The target is translation initiation factor 1A from Candidatus Thermoplasmatota.

Target sequence: MEERETDHEGSNEIKGDFGEGVEQRIPLPNRQKGEMMAIVEQHMGGGRLRVLCEDDKARLARIPGKIKKRRWIRTGGLIIIKPWDFQMDKADVVYRYTPTQVANLARKNLIPESLRAFI

Starting nanobody, numbered sequentially along the chain: QVQLVETGGGLVQAGGSLRLSCAASGNISRINEMGWFRQAPGKQRELVAAIDIGGVAEYADSVKGRFTISRDNTKGSVYLQMNSLKPEDTAVYYCAAELATERGYEFDYWGRGTQVTVSS

In silico complex, binder last:
């Protein structure tokens, strides 16, 4: 078992292993609050993305202002989203994974099955 | 907790090259992604290039093929090799670093910037 789990309160993140003794934590979705992973399918302009979510639904996701416009959320990238309470076909972007974080999650089998074909 | 210091800016003629360096100090083991931003007079700051802890780089379309970002995780340094410079590249260039910690976040630390001026 390669997984490095924290205690129970660490369920929203996991220790990553990036080699050379470099350890950093990688966020995971808070599933009790409705967060899930998604793949960016298309930039729609105006800070919006069409995303394919781990529940097999496509959503229109908004990039909130606290996630800088200058960070690149790339087509094909892995993100965490939170669907809106009253419009479940819409969501907010919560986190953007780097390619190395994605590779780490893949090695640890933490990418949902529904999204693995798109990595 | 992290301080960033840029060097290497200056005046160069179009077609020329410059190499920017950024040294990080402090708690550099927590740095996830590093990048270079630039801001020209009258324009908003834009991300030029970013590189993650594993060395995977991304570039703005306007600089692809001309600029190369690299990093040395041991030193906590990031570099920007800028070739085939154009007057449009004139800007203050900022080094930035992101910690791999909080949800929904931006680059957490910024340098003071270094001026790059490309004359025709």

All structures and binding effects here are computed rather than measured, so they may be mistaken.

## Step 1: R103W+E106Q

Is R103W+E106Q predicted to be an improvement or a regression over the starting nanobody, our initial working design? A large regression. In the binder's CDR3, R103 forms a salt bridge with target E35 and a hydrogen bond to the target's L28 backbone, whereas tryptophan finds no lasting partner. Binder residue 106 moves from target K68 to K69 and Y95. Losing the charge pair is a plausible cause, though the two changes cannot be separated.

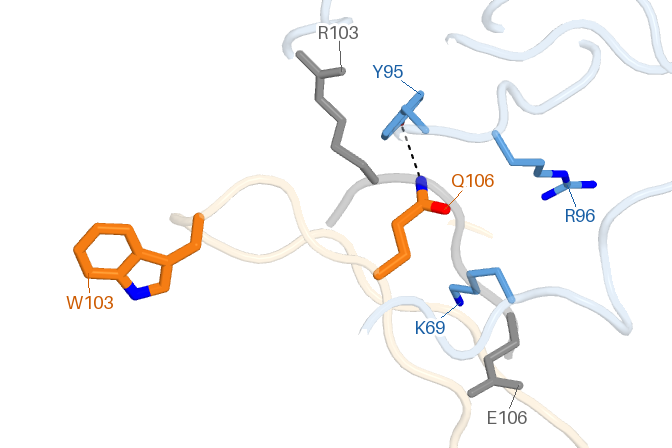
R103W+E106Q near target K69, Y95 and R96, with old side chains overlaid in gray, new ones in orange and target residues in blue. Throughout, dashed lines are the polar contacts of just the one model drawn; the discussion ignores those that don't recur across predictions.

## Step 2: E58Y+E98Y

Is the E58Y+E98Y variant predicted to be the better binder? No, it comes out comparable. In CDR2, binder E58 pairs with target R74 and R96; tyrosine gives up those salt bridges and rests against target R74 and P99. In CDR3, binder Y98 reaches target W72, where glutamate had no stable contact. New packing may offset the lost charge pairs. The working design stays as it is.

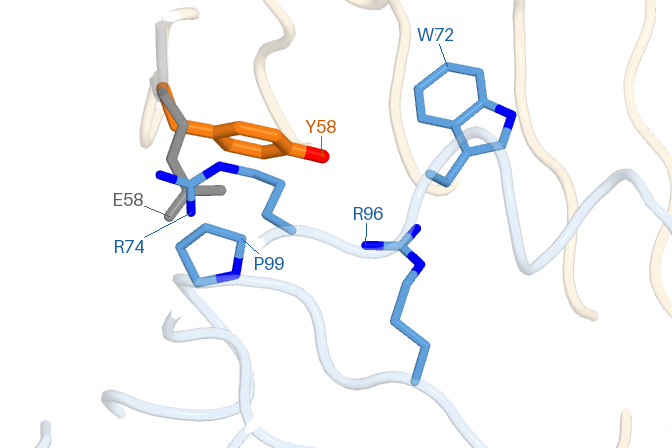
E58Y, with the old binder overlaid, beside target W72, R74, R96 and P99.

## Step 3: R30I+R103K

Is R30I+R103K expected to damage the interface? Yes, binding likely suffers. Binder R30, in CDR1, only grazes target Q24, and isoleucine loses that touch. Binder K103 keeps the salt bridge to target E35 and lies against P27, but misses the L28 backbone. Positive charge alone may not replace arginine's branched hydrogen-bonding tip, although R30I could also be responsible.

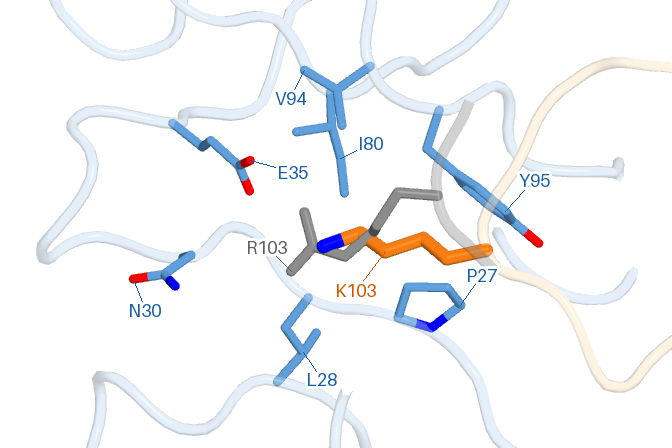
R103K among target P27, L28, N30 and E35.

## Step 4: G54S+V56T

With G54S+V56T, does the modelled binder become less sticky toward the target? Yes, much less. In the working design these CDR2 residues face a target helix, with G54 brushing T100 and V56 resting on P99. The variant cannot be placed reliably, so its contacts are unknown. Serine may crowd a tight spot, or polar threonine may suit the proline ring less well than valine does.

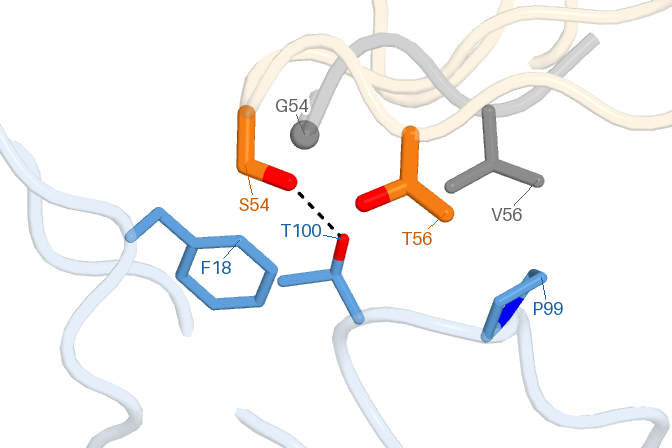
G54S+V56T near target F18, P99 and T100.

## Step 5: R103L

Is R103L predicted to reduce binding? Yes, it reduces it. Leucine can neither pair with target E35 nor donate a side-chain hydrogen bond to the target's L28 backbone, and it settles on nothing else. New contacts elsewhere, with target K68, K69 and W72, do not compensate. This lone change suggests that the site rewards arginine's charged, polar tip over hydrophobic bulk.

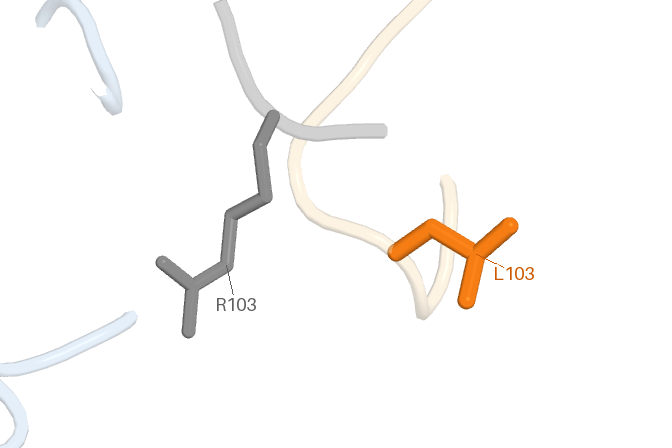
R103L, with the old binder overlaid and no target residue near enough to draw.

## Step 6: S29Q+D52I

Does S29Q+D52I weaken or strengthen the computed association? It weakens it greatly, leaving no trustworthy model of the complex. Binder S29, in CDR1, bonds to target Q24 through its backbone, which glutamine could in principle still do. Binder D52, in CDR2, hydrogen-bonds to both the side chain and backbone of target T100. Isoleucine's side chain cannot do that, making it the likelier but unproven cause.

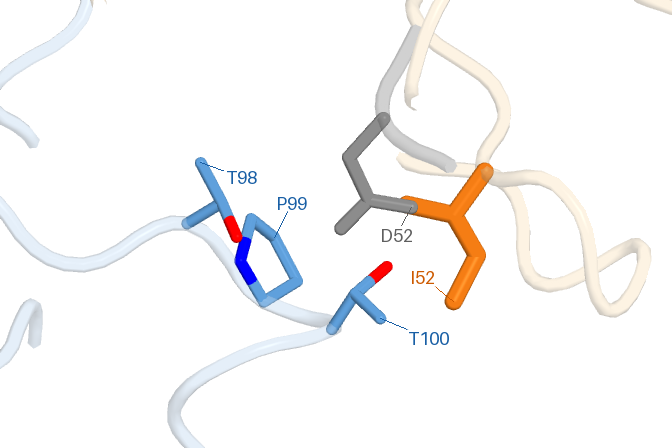
D52I beside target T98, P99 and T100.

## Step 7: G54L

In predicted binding, is G54L an improvement or a regression? A severe regression. Binder G54 makes only glancing contact with target T100, yet with leucine there the binder has no dependable placement. The CDR2 turn may need glycine's backbone freedom or its small size, which would also fit step 4. A residue can matter while hardly meeting the target.

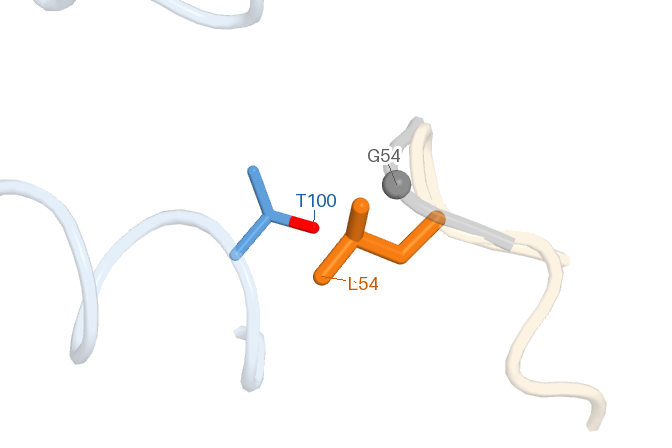
G54L next to target T100.

## Step 8: D52E+G104S

Does the prediction make D52E+G104S the better binder? No, it makes it worse. Binder E52 hydrogen-bonds to target T98 and T100, but lacks aspartate's bond to the T100 backbone. In CDR3, G104 has no persistent contact, and serine just skims target V94 and Y95. Either the lost backbone bond or a constrained CDR3 could explain the decline.

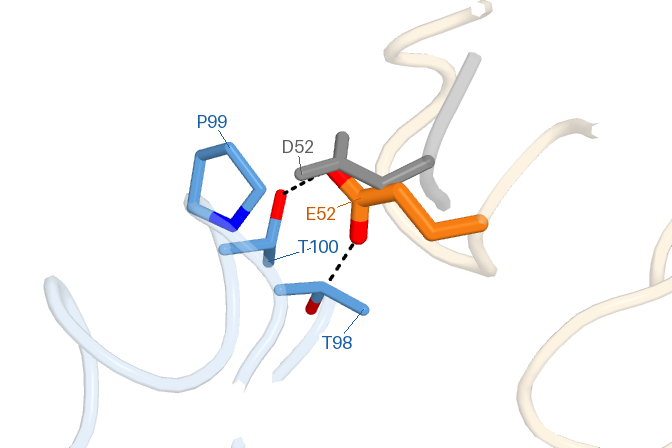
D52E alongside target T98, P99 and T100.

## Step 9: E33D+E98L

Is E33D+E98L likely to harm the interface? Yes, binding is predicted to suffer. In CDR1, the shorter D33 retains the binder's salt bridge to target R96 and adds contact with W72. Binder L98 lies against target K69 and W72, where glutamate had no regular partner. These apparent gains do not explain the result, and the working design is still the starting sequence.

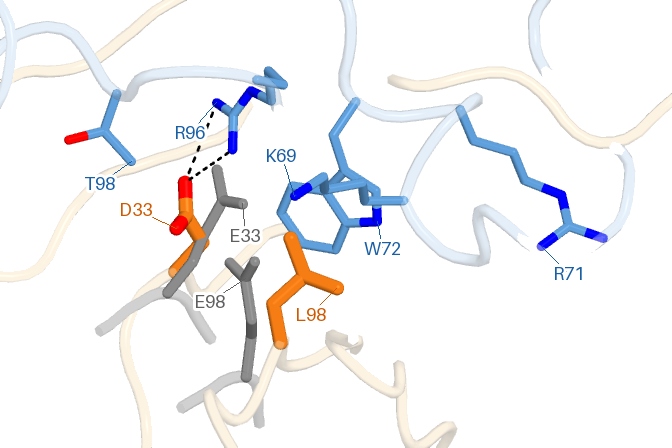
E33D+E98L among target K69, R71, W72, R96 and T98.

## Step 10: N32L+Y59M

Is the binder expected to become less sticky with N32L+Y59M? No, it stays about equally sticky. Binder N32, in CDR1, lightly touches target Q24, Y95, T98 and Q101, while leucine settles against T98. In CDR2, methionine loses the faint contact of Y59 with target W72. Both positions seem tolerant, unless their effects cancel, and neither change is kept.

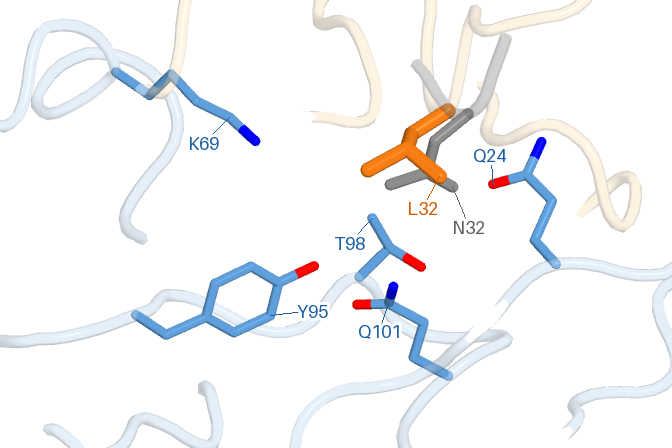
N32L amid target Q24, Y95, T98 and Q101.

## Step 11: D52A+R103V

Does D52A+R103V reduce modelled binding? Yes, sharply, and no convincing bound arrangement emerges. Alanine removes the binder carboxylate that bonds to target T100, and valine removes the charge that pairs with target E35. Losing polar anchors in both CDR2 and CDR3 probably leaves too little to orient the binder, though each change's share is unknown.

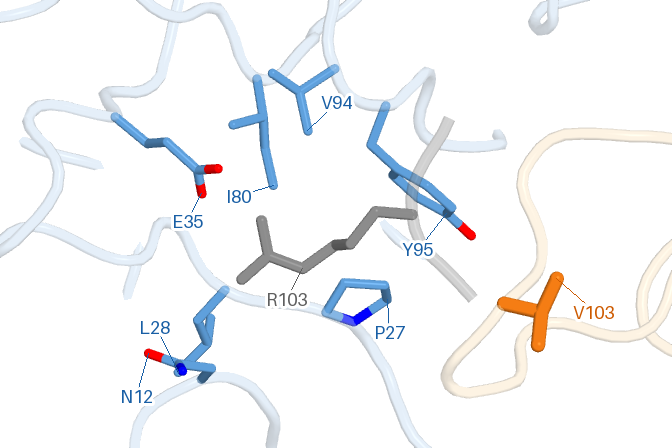
R103V, laid onto the working design's pose, near target P27, L28, E35 and V94.

## Step 12: E98A

Is E98A predicted to weaken or strengthen the association? It strengthens it, and becomes part of the working design. Binder E98 has no settled contact, whereas alanine fits against target R71. Elsewhere, binder N32 gains a hydrogen bond to target Q24 and binder A50 meets target W72, although binder R103 lets go of the target's L28 backbone.

Removing an acid beside a basic target loop might seem unhelpful, but an unpaired carboxylate is costly to bury. Small size may also let the loop sit closer, which would fit the lack of gain in the variants carrying tyrosine or leucine here.

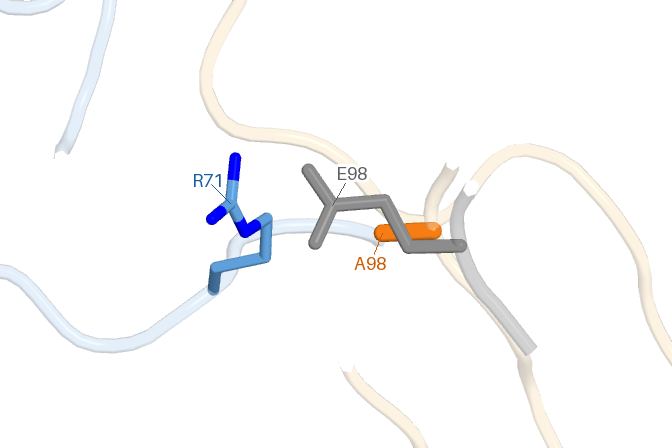
E98A beside target R71.

## Step 13: E33M+G104Q

Is E33M+G104Q a computed improvement or regression over the working design? A major regression. Binder E33 now forms salt bridges with target R71 and R96, which methionine trades for nonpolar contact with W72 and T98. Binder G104 makes backbone hydrogen bonds with target R71, V94 and R96, while glutamine merely brushes Y95. Both losses could matter; as in step 8, a side chain at 104 may obstruct close approach to the target strand.

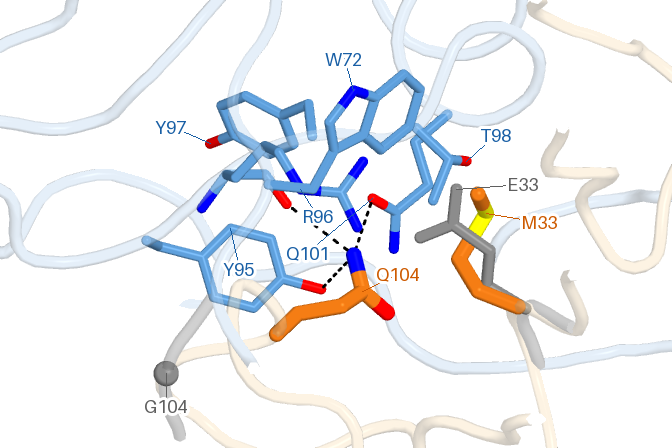
E33M+G104Q, with the old binder overlaid, near target W72, Y95, R96 and T98.

## Step 14: T101Y+F107Y

Should T101Y+F107Y be the better binder? No, it is predicted to be worse. In CDR3, binder T101 rests against target R25, while F107 lies along target R70 and R71 and pairs backbone to backbone with K69. The tyrosines only graze the target, at Y95 and at K68 and K69 respectively, and the binder shifts. Extra bulk at 101 or the added hydroxyl at 107 may disturb the fit.

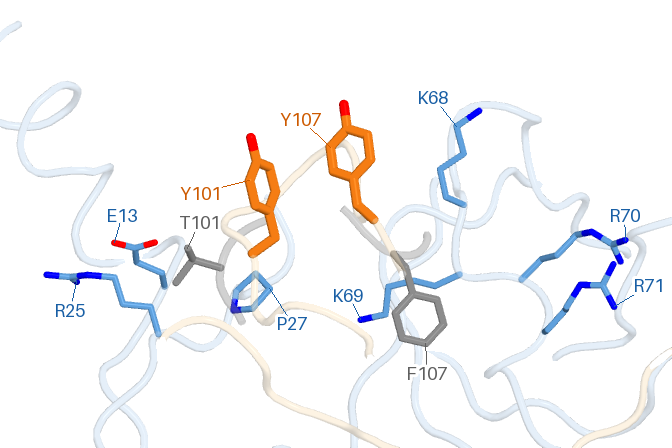
T101Y+F107Y with target R25, P27 and K68 through R71.

## Step 15: E58D+E102R

Does E58D+E102R damage the modelled interface? No, it likely benefits binding, and both changes join the working design. Binder D58 keeps contact with target W72 and the salt bridge to R74, but drops the one to R96. Binder residue 102, in CDR3, only skims target Y95 before and after. Nearby, binder R103 regains its bond to the target's L28 backbone and binder T101 meets target P27. CDR3 may be better seated, but neither change can be credited alone.

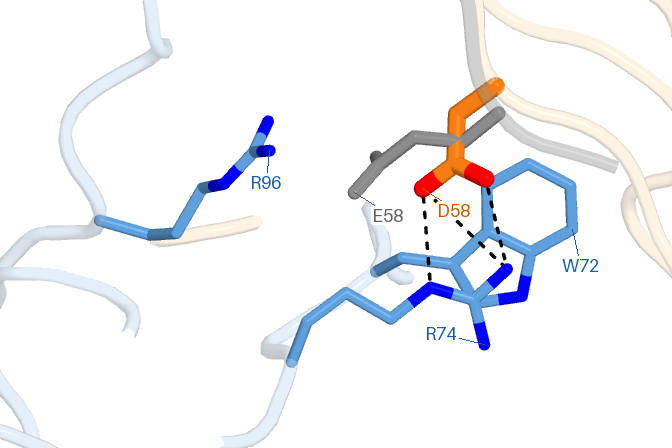
E58D beside target W72, R74 and R96.

## Step 16: G54T+F107D

Does G54T+F107D make the binder less sticky in the prediction? Yes, far less. Binder T54 adds a hydrogen bond to target T100 and contact with F18. Binder D107 gains a salt bridge to target K68, but loses phenylalanine's contacts with K69 through R71. The binder shifts, breaking its CDR1 backbone bonds to target Q24. The new local bonds apparently cannot repay a disrupted overall fit, and either change could be the cause.

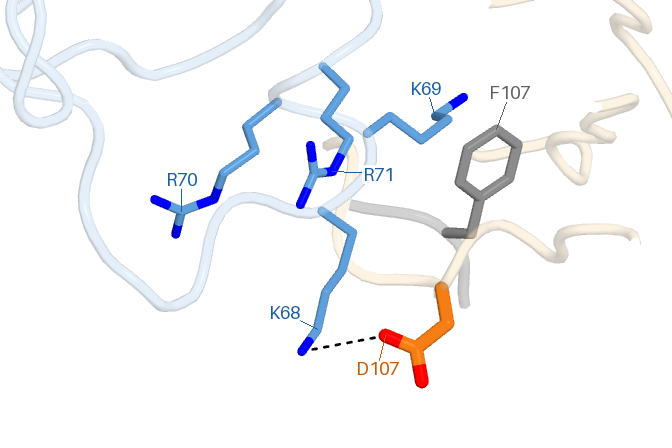
F107D near target K68, K69, R70 and R71.

## Step 17: D52E+Y105V

Is D52E+Y105V expected to reduce binding? No, it increases it, and both changes are kept. Binder E52 preserves the hydrogen bonds to target T98 and T100, this time including the T100 backbone. In CDR3, valine gives up tyrosine's contacts with target I63, P64 and V93, keeps I73 and the backbone pairing with R71, and adds Y95. Binder R45 and E106 gain contacts with the target's K68 backbone and G65, respectively.

The compact side chain may let the binder nestle closer to this loop. D52E accompanied a decline in step 8, so its partner change or the surrounding design evidently matters.

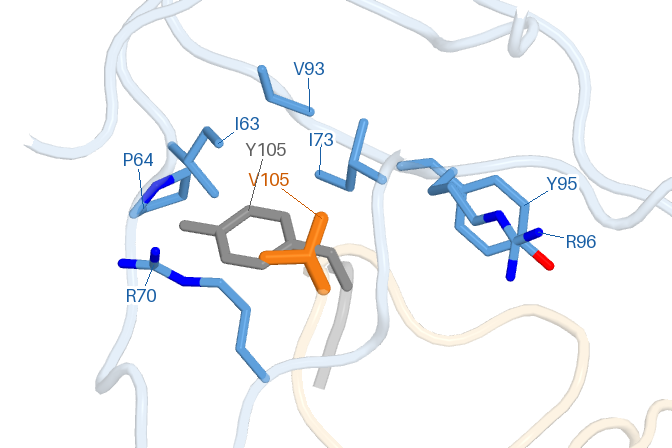
Y105V among target I63, P64, I73, V93 and Y95.

## What the target wants

The best design carries D52E+E58D+E98A+E102R+Y105V. It is predicted to bind far better than the start, with a confidently modelled interface.

Final sequence: QVQLVETGGGLVQAGGSLRLSCAASGNISRINEMGWFRQAPGKQRELVAAIEIGGVADYADSVKGRFTISRDNTKGSVYLQMNSLKPEDTAVYYCAAALATRRGVEFDYWGRGTQVTVSS

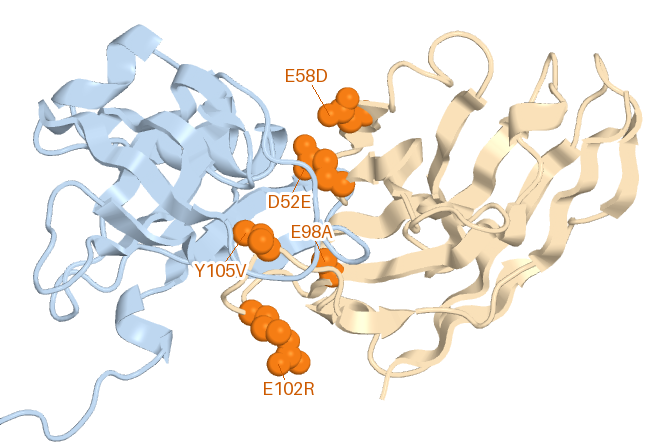
The final complex, with the target in pale blue, the binder in pale orange and the changed side chains as orange spheres.

The predictions favor polar anchors matched to specific partners: arginine at binder 103 for target E35, glutamate at binder 33 for target R71 and R96, and an acid at binder 52 for target T98 and T100. Aspartate at binder 58 suits target R74, though that position seems more flexible.

Between these anchors, they favor a close fit. Alanine at binder 98 and glycines at 54 and 104 leave room, while the CDR1 backbone bonds to target Q24 and the CDR3 backbone pairs with target K69, R71 and V94. Nonpolar contact comes from binder V56 on target P99, binder V105 on target I73 and Y95, binder F107 along target R70 and R71, and binder L47, A50 and A60 around target W72. Support is clearest for A98, G54 and R103, the positions changed on their own.

The predictions argue against replacing either glycine, swapping the anchors at binder 33, 52 or 103 for hydrophobic residues, and adding bulk or a salt bridge at the expense of backbone pairing.